Interviewer: Which surface of the target does this antibody Fv cover?

Designer: A patch spanning a helix, neighboring loops and several strands, where charged side chains lie among methionines and a tyrosine.

Interviewer: The target is a ferrous iron transporter FeoA-like domain-containing protein: MSGPHEKKGTKMEQGQTMTLRDVPVGERARVKKLSGEGAVKRHIMDMGITKGVEVFVRKVAPLGDPLEVTVRGYELSLRKSEAENVLVERIA

The starting Fv is: VH: QVQLQESGAGLVKPSETLSLTCGVAGGSVGSGVWSWIRQPPGKGLEWIGEINALGGTNYNPSLKSRVTISVDTSKSQFSLKLSSVTAADTAVYYCARLSGEEVEVPVIVYWGQGTLVTVSS VL: DIQMTQSPSILSASVGDRVTITCRASQSINSLLAWYQQKPGKAPTLVIYDASTLASGVPSRFSGTESGTEFTLTISSLQPDDFATYYCQQYDSSSFTFGQGTKLEIK

Modelled complex:
């Protein structure tokens, strides 16, 4: 999967699909799909991260891991490895 | 597969606390998102709230000040407490699990049988 | 707070009829709508989620459609087992809300 040009800093448009890891701090996204194996997918779902839910990225630790997010009223810490399995679309 | 069974007192006095437990079989209460829903006799459904596998809770705003949902993994149970009840809290109470193996959205896939709780002096 | 309004409250129909039950959301809910069937004395069961996806084991005579904030459950040819009360439910917000129900009765 590669675009003709894809770098950090590319302006994202509403509705663009990406992983939760790449959603900027202060933005919201909607979960479109969970990828990964059944066990990994179930662990993400155990946190309440399922298709259709809104996720707000509150902050990222200084080393880029973990992410702190709000999902369905829960505050959660996610590792990058978990967030990479959560496909999302940005929402306004 | 997952089986849910409500238990608790069927009669509660006004101003007291309604307390129910849901026994979970055929799955781990420490996995999944667990919910309580109620239905007054002859009326519709009202979502009360839920608890995730990390112990995080999310409650219906209209009930939030009176609701506590908790999990006891050692007993394979999760519970509901609703404080300061009135006659308006008379309903059938269902415990439930959101999502499932092939349903990856936060809809109610598994329901308990329901238990009637009457609030009466 | 998202309000869900169902219509009609009661629908009388005969076996073999095509019936339609409507649910209207007070705002856009991004197709995040479920339909449940409930028979007397029983817990509800999931019929449709994501507005139009049939739950496992649900007969193909059930279908769901949407237009804007209006959602429709259709049963193309009623069977005796379909007489029940139907509820819609939105799950777009963190606080789930249900419609007030539509009772489908035998004429």
């Amino acid at each position: 999967m590669s675009g003709p040009h894809e770098k950090k800093g590319t302006k994202m448009e509403q509705g663009q699909t990406m992983t939760l890891r790449d959603v900027p701090v202060g933005e919201r996204a909607r979960v479109k799909k969970l990828s990964g194996e059944g066990a990994v997918k179930r662990h993400i779902m155990d946190m309440g991260i399922t298709k259709g839910v809104e996720v707000f990225v509150r902050k990222v630790a200084p080393l880029g891991d973990p992410l702190e997010v709000t999902v369905r009223g829960y505050e959660l810490s996610l590792r990058k490895s978990e967030a990479e399995n959560v496909l999302v679309e940005r929402i306004a | 597969q997952v089986q849910l069974q409500e238990s608790g007192a069927g009669l509660v006095k006004p101003s007291e606390t309604l307390s129910l437990t849901c026994g979970v079989a055929g799955g781990s209460v420490g996995s999944g998102v667990w919910s309580w829903i109620r239905q007054p006799p002859g009326k519709g459904l009202e979502w009360i709230g839920e608890i995730n596998a990390l112990g995080g809770t999310n409650y219906n705003p209209s009930l939030k000040s009176r609701v506590t949902i908790s999990v006891d993994t050692s007993k394979s149970q999760f519970s509901l407490k609703l404080s300061s009840v009135t006659a308006a809290d008379t309903a059938v109470y269902y415990c439930a699990r959101l999502s499932g193996e092939e349903v990856e959205v936060p809809v109610i896939v598994y329901w308990g049988q329901g238990t009637l709780v009457t609030v009466s002096s | 707070d998202i309000q869900m309004t169902q219509s009609p409250s009661i629908l009388s129909a005969s076996v073999g009829d095509r019936v339609t039950i409507t649910c209207r959301a007070s705002q856009s809910i991004n197709s995040l709508l479920a339909w449940y069937q409930q028979k007397p004395g029983k817990a509800p069961t999931l019929v449709i989620y994501d507005a139009s996806t049939l739950a496992s084991g649900v007969p193909s005579r059930f279908s769901g459609t949407e237009s804007g904030t209006e959602f429709t459950l259709t049963i193309s040819s009623l069977q005796p087992d379909d007489f029940a009360t139907y509820y819609c439910q939105q799950y777009d917000s963190s606080s789930f809300t249900f419609g007030q129900g539509t009772k489908l009765e035998i004429k």

How should we read the results?

Designer: Every structure and effect here is a computed prediction, with no laboratory measurement behind it. HC and LC mark the binder's heavy and light chains, and unprefixed residues belong to the target. Numbering runs sequentially along each chain.

Interviewer: What does HC Asn58Glu, in CDR-H2, do?

Designer: It is predicted to be deleterious. Asparagine hydrogen-bonds to the Arg72 backbone and rests against Tyr74, whereas glutamate only leans on Arg72, perhaps because it cannot donate that bond. The starting design remains the incumbent, our best so far.

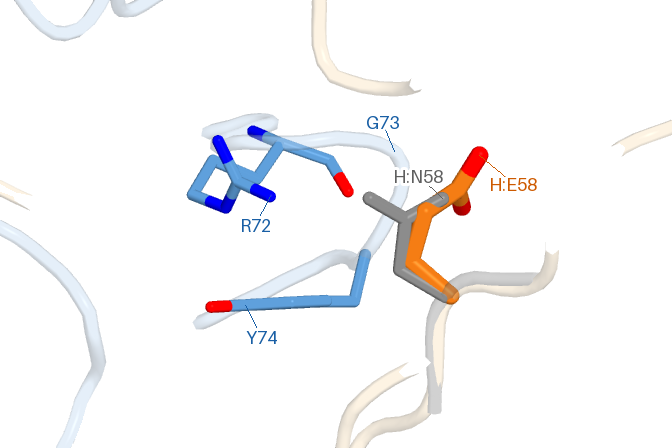
HC Asn58Glu near Arg72 and Tyr74, with the old side chain gray, the new one orange and target residues blue. Throughout, dashed lines are the polar contacts of just the one model drawn; the text goes by what most predictions agree on, which may be fewer bonds.

Interviewer: And HC Glu50Trp, in the same CDR?

Designer: The prediction is strongly deleterious. Glutamate forms a salt bridge with Arg72 and a hydrogen bond to Tyr74. Tryptophan yields no reliable model of the complex, so blaming lost charge or added bulk is only an inference.

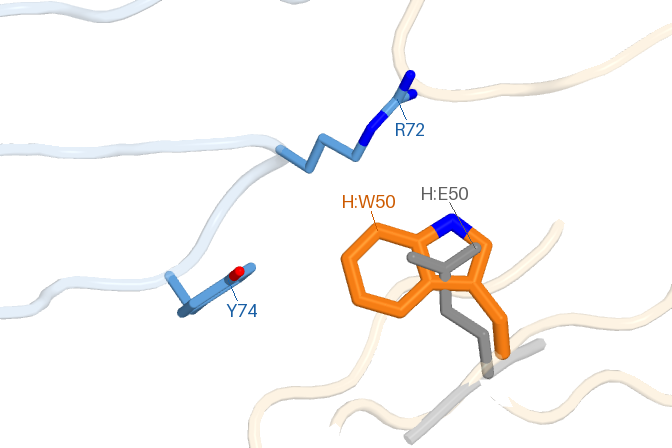
HC Glu50Trp with Arg72 and Tyr74.

Interviewer: What about HC Gly32His/Gly56Leu/Glu101Leu?

Designer: This step is predicted to be beneficial, and all three replacements enter the incumbent. HC His32 in CDR-H1 keeps its backbone bond to Asp46 and adds a hydrogen bond to Arg42, though HC Ser31 loses its bond to Asp46. HC Leu56 lies against Tyr74, which glycine only grazed. In CDR-H3, HC Leu101 meets Lys41, Arg42 and Met45 on the helix, where glutamate had no stable contact. Added nonpolar contact may help, but no single replacement can take the credit.

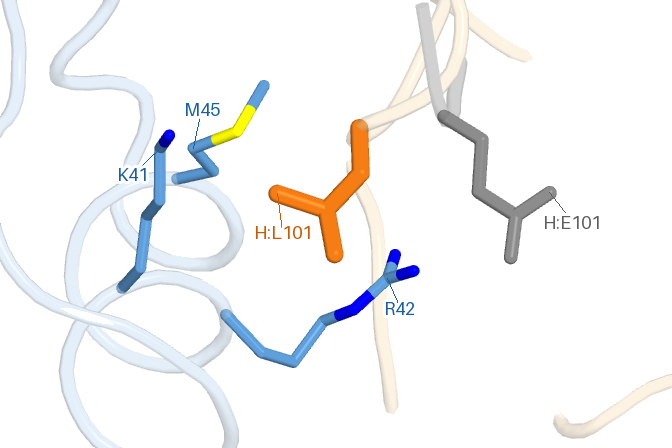
HC Glu101Leu beside Lys41, Arg42 and Met45.

Interviewer: How does HC Leu54Ile/Leu56Gly/Leu101Thr fare?

Designer: It is predicted to be deleterious. HC residue 54 trades Met47 for Leu76, HC Gly56 hardly reaches Tyr74, and HC Thr101 retains only Arg42. Thinner hydrophobic coverage is a plausible cause, although the three effects cannot be separated.

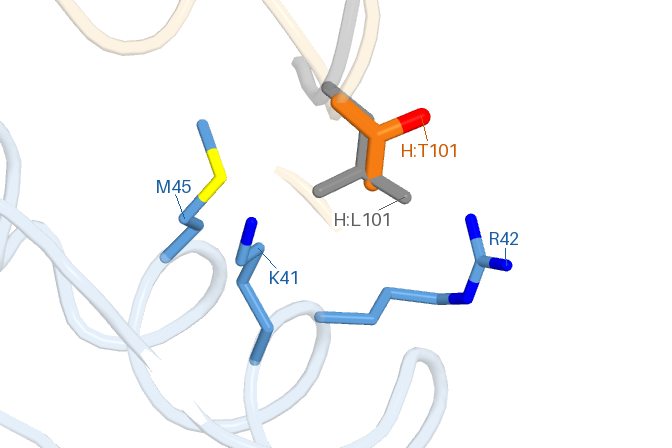
HC Leu101Thr beside Lys41, Arg42 and Met45.

Interviewer: And HC His32Leu/Glu50Lys/Leu56Ile?

Designer: A strongly deleterious effect is predicted, and the binder shifts position. HC Leu32 leaves Arg42 and Asp46 for Met47, HC Lys50 loses Arg72 and Tyr74, and HC Ile56 finds no lasting partner. HC Asn52 also releases Met47 and Tyr74. Repulsion between lysine and Arg72 could contribute, but this step does not isolate it.

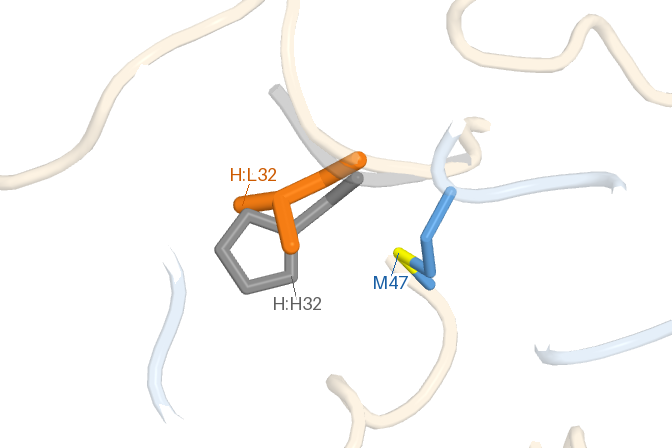
HC His32Leu near Met47, with the old binder laid onto the new pose.

Interviewer: What happens with LC Asp50Asn, in CDR-L2?

Designer: It is predicted to be neutral, so the incumbent stays. The salt bridge to Lys51 disappears, while some packing shifts elsewhere. That bridge seems to contribute little, or the other shifts compensate.

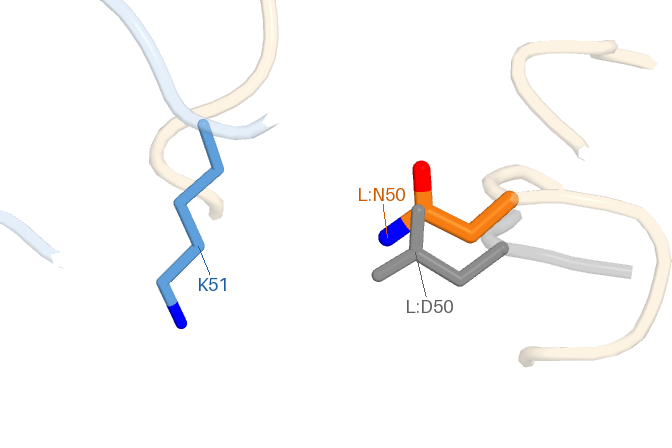
LC Asp50Asn with Lys51.

Interviewer: And HC Asn58Asp?

Designer: Deleterious, by the prediction. Aspartate touches Arg72 and Tyr74 but lacks the bond to the Arg72 backbone, and HC Glu50 loses its hold on Tyr74. Both acids tried here forfeit that backbone bond, suggesting that the amide's hydrogen-bond donor matters.

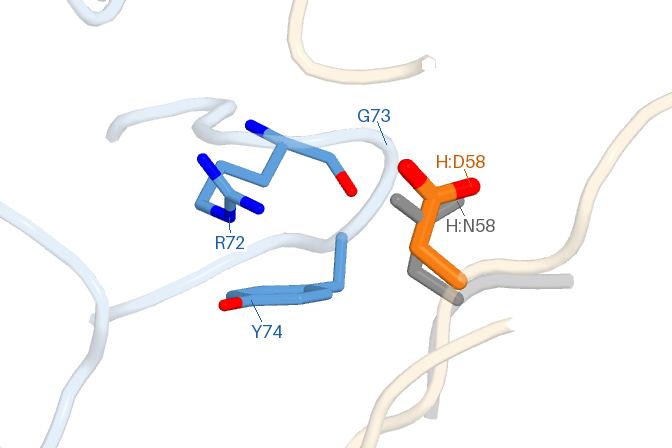
HC Asn58Asp near Arg72, Gly73 and Tyr74.

Interviewer: What about HC Asn52Arg/Ala53His with LC Leu32Thr?

Designer: Together they are predicted to be strongly deleterious. HC Asn52 bonds to the Met47 backbone, and HC Ala53 pairs backbone to backbone with Asp46. Their replacements merely press against Asp46, and HC Glu50 loses Tyr74, despite new bonds elsewhere. LC residue 32 touches Gly52 either way. The larger side chains may spoil the close fit of CDR-H2.

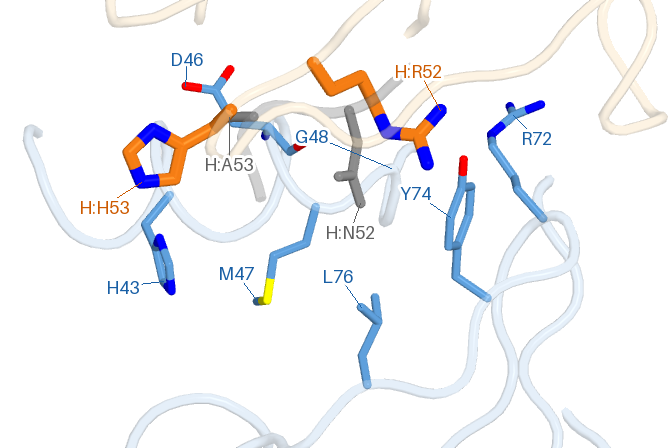
HC Asn52Arg/Ala53His around Asp46, Met47 and Tyr74.

Interviewer: How about HC Ala53Gly/Glu104Asp?

Designer: The pair is predicted to be deleterious. Both positions keep their backbone bonds, but glycine gives up packing against Asp46, and HC Asp104 in CDR-H3 loses the Lys41 salt bridge and the Met45 contact. Aspartate preserves the charge but appears too short.

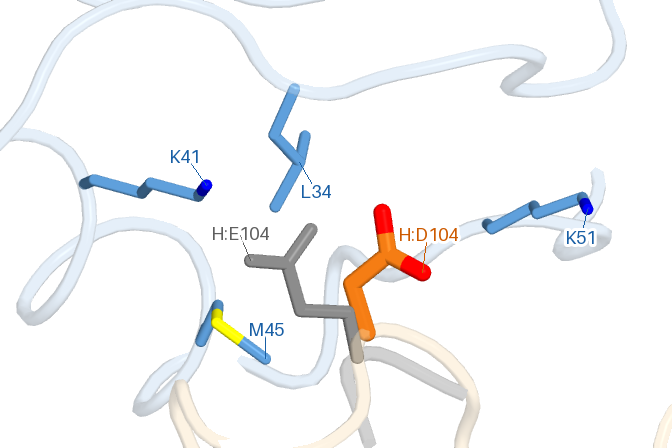
HC Glu104Asp with Lys41, Met45 and Lys51.

Interviewer: What does HC Glu50Tyr do?

Designer: Its predicted effect is deleterious. Tyrosine hydrogen-bonds to Arg72, but the salt bridge and this position's Tyr74 contacts go, and LC Phe96 parts from Arg72. An uncharged partner seems a poor substitute for the carboxylate.

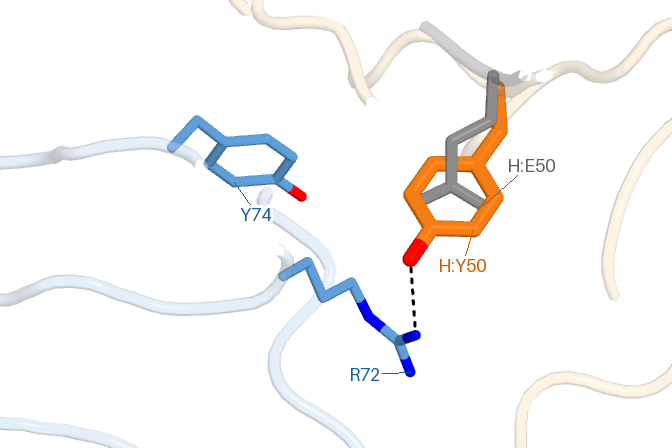
HC Glu50Tyr with Arg72 and Tyr74.

Interviewer: And HC Pro106Tyr, in CDR-H3?

Designer: It is predicted to be neutral and is not kept. Proline only skims Thr50, Lys51 and Val53. Tyrosine sits against Gly48, Thr50, Val53 and Arg72, bonding to Arg72 and, through its backbone, to Thr50. The contacts do not explain why this richer interface brings no gain.

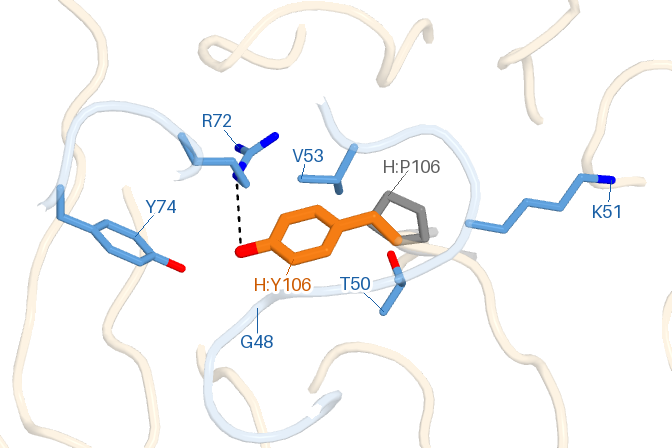
HC Pro106Tyr among Gly48, Thr50, Val53 and Arg72.

Interviewer: What about HC Val33Ala, in CDR-H1?

Designer: That replacement is predicted to be deleterious. Valine brushes Met45, Asp46, Gly48 and Tyr74, while alanine makes no consistent contact. Valine may fill space between the helix and Tyr74, however light each touch looks.

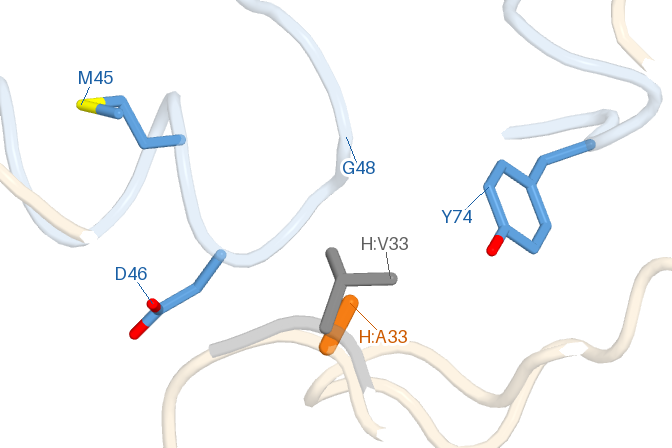
HC Val33Ala near Met45, Asp46, Gly48 and Tyr74.

Interviewer: How does HC His32Glu/Ile51Leu/Leu101Trp fare?

Designer: The prediction is deleterious. HC Glu32 keeps the backbone bond to Asp46 but loses Arg42, despite their opposite charges. HC Trp101 covers Arg42 and Met45 without Lys41, and HC residue 51 stays marginal to Tyr74. A poorer fit along the helix is one possible reading.

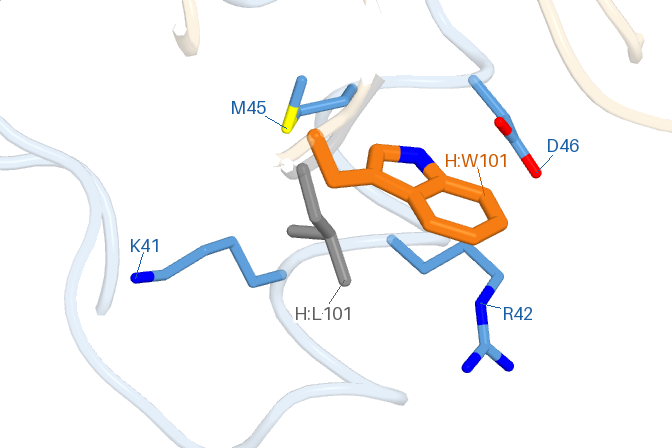
HC Leu101Trp beside Lys41, Arg42 and Met45.

Interviewer: And HC Glu50Phe?

Designer: It is predicted to be deleterious. The ring contacts Arg72 and Tyr74 but offers neither the salt bridge nor the hydrogen bond. All three aromatics tried here fall short, which points to a preference for the acid.

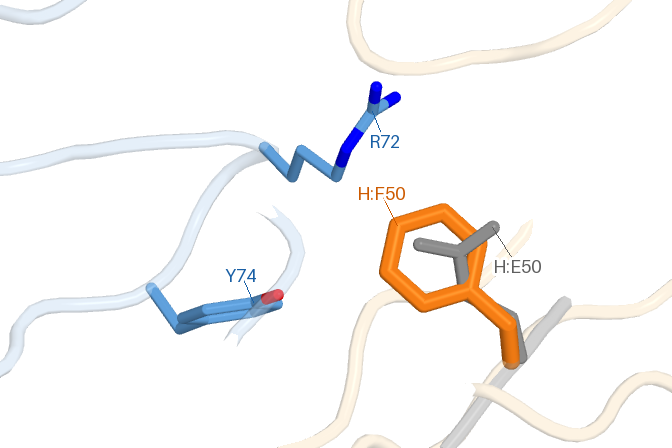
HC Glu50Phe with Arg72 and Tyr74.

Interviewer: What happens with HC Gly100Asn, in CDR-H3?

Designer: It is predicted to be beneficial and joins the incumbent. Glycine grazes Arg42 and Met45, asparagine grazes only Met45, and neighboring HC Leu101 loses Lys41 and Met45. These contacts leave the gain unexplained.

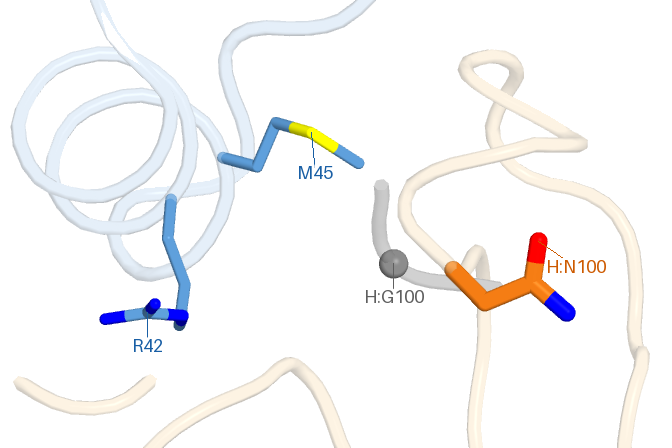
HC Gly100Asn near Arg42 and Met45.

Interviewer: And LC Asp50Asn/Phe96His?

Designer: This step is predicted to be strongly deleterious. The Lys51 bridge goes again, and in CDR-L3 a histidine hydrogen bond to Arg72 replaces phenylalanine's packing. Because LC Asp50Asn alone is neutral in an earlier incumbent, suspicion falls on losing the phenyl ring, though a joint effect remains possible.

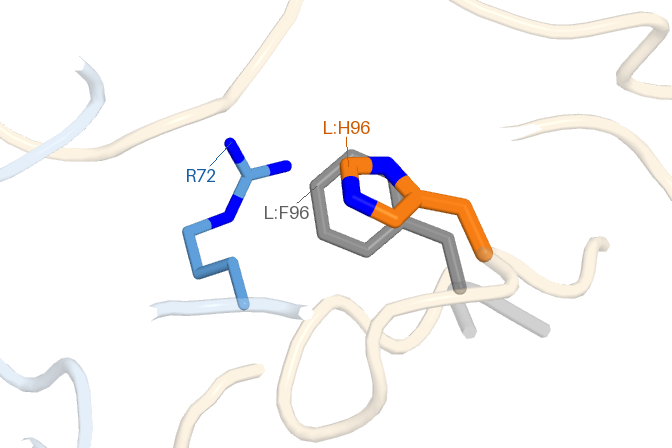
LC Phe96His with Arg72.

Interviewer: What about HC Leu56Trp with LC Asp92Trp?

Designer: Strongly deleterious, according to the prediction. HC Trp56 keeps Tyr74 but exchanges nonpolar Leu76 for Glu75. In CDR-L3, LC Trp92 replaces the Arg30 salt bridge with packing and a backbone bond. Either loss, or the combined bulk, could be responsible.

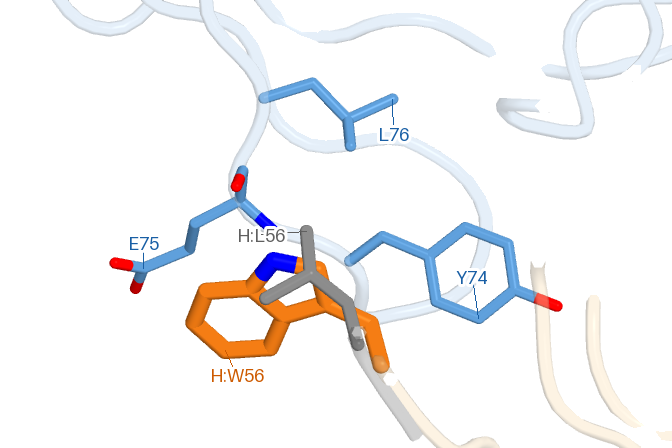
HC Leu56Trp along Tyr74, Glu75 and Leu76.

Interviewer: How does HC Gly55Leu/Pro106Met fare?

Designer: The pair is predicted to be beneficial, and both are kept. HC residue 55, in CDR-H2, has no stable target contact before or after. HC Pro106 touches Val53 and Arg72, whereas methionine lies against Gly48, Thr50 and Arg72 and adds a backbone bond to Thr50. Removing proline frees a backbone NH, but the neutral tyrosine also makes a backbone bond there. Methionine's flexibility or an indirect effect of HC Leu55 may therefore matter.

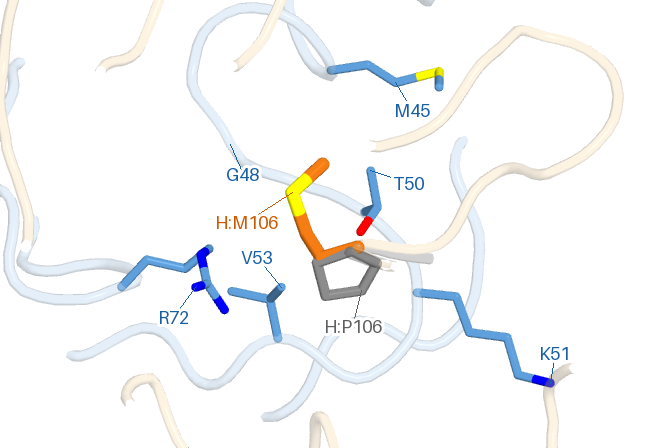
HC Pro106Met among Gly48, Thr50, Val53 and Arg72.

Interviewer: Which design is best overall?

Designer: The one carrying HC Gly32His/Gly55Leu/Gly56Leu/Gly100Asn/Glu101Leu/Pro106Met, with LC unchanged. It is predicted to be far better than the start, with a confidently modelled interface.

Its sequence is: VH: QVQLQESGAGLVKPSETLSLTCGVAGGSVGSHVWSWIRQPPGKGLEWIGEINALLLTNYNPSLKSRVTISVDTSKSQFSLKLSSVTAADTAVYYCARLSNLEVEVMVIVYWGQGTLVTVSS VL: DIQMTQSPSILSASVGDRVTITCRASQSINSLLAWYQQKPGKAPTLVIYDASTLASGVPSRFSGTESGTEFTLTISSLQPDDFATYYCQQYDSSSFTFGQGTKLEIK

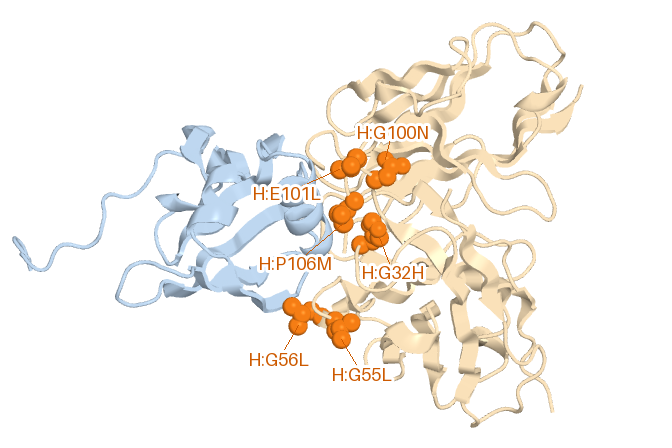
The whole final complex, with the target pale blue, the binder pale orange and side chains that differ from the start as orange spheres.

Interviewer: What does this target want from a binder?

Designer: Around Arg72 and Tyr74, the predictions favor an acid at HC Glu50, an amide at HC Asn58 and probably a nonpolar ring at LC Phe96. Near Asp46 and Met47, they favor valine over alanine at HC residue 33 and, on evidence from combined steps, compact HC Asn52 and HC Ala53 bonding to the target backbone. Combined steps also support keeping HC Glu104 for Lys41 and LC Asp92 for Arg30.

Around that core, the favored design places flexible or branched nonpolar side chains: HC Leu56 on Tyr74 and Leu76, HC Leu101 on Arg42, and HC Met106 by Gly48 and Thr50. These arrive in groups, as does HC His32, which ends with only its backbone bond to Asp46. HC Asn100 is favored on its own, for unclear reasons.

The predictions argue against aromatics in place of HC Glu50, acids in place of HC Asn58 and, less certainly, bulky side chains where CDR-H2 meets the target backbone. They favor adding well-fitted packing while preserving the polar network around Arg72 and Tyr74.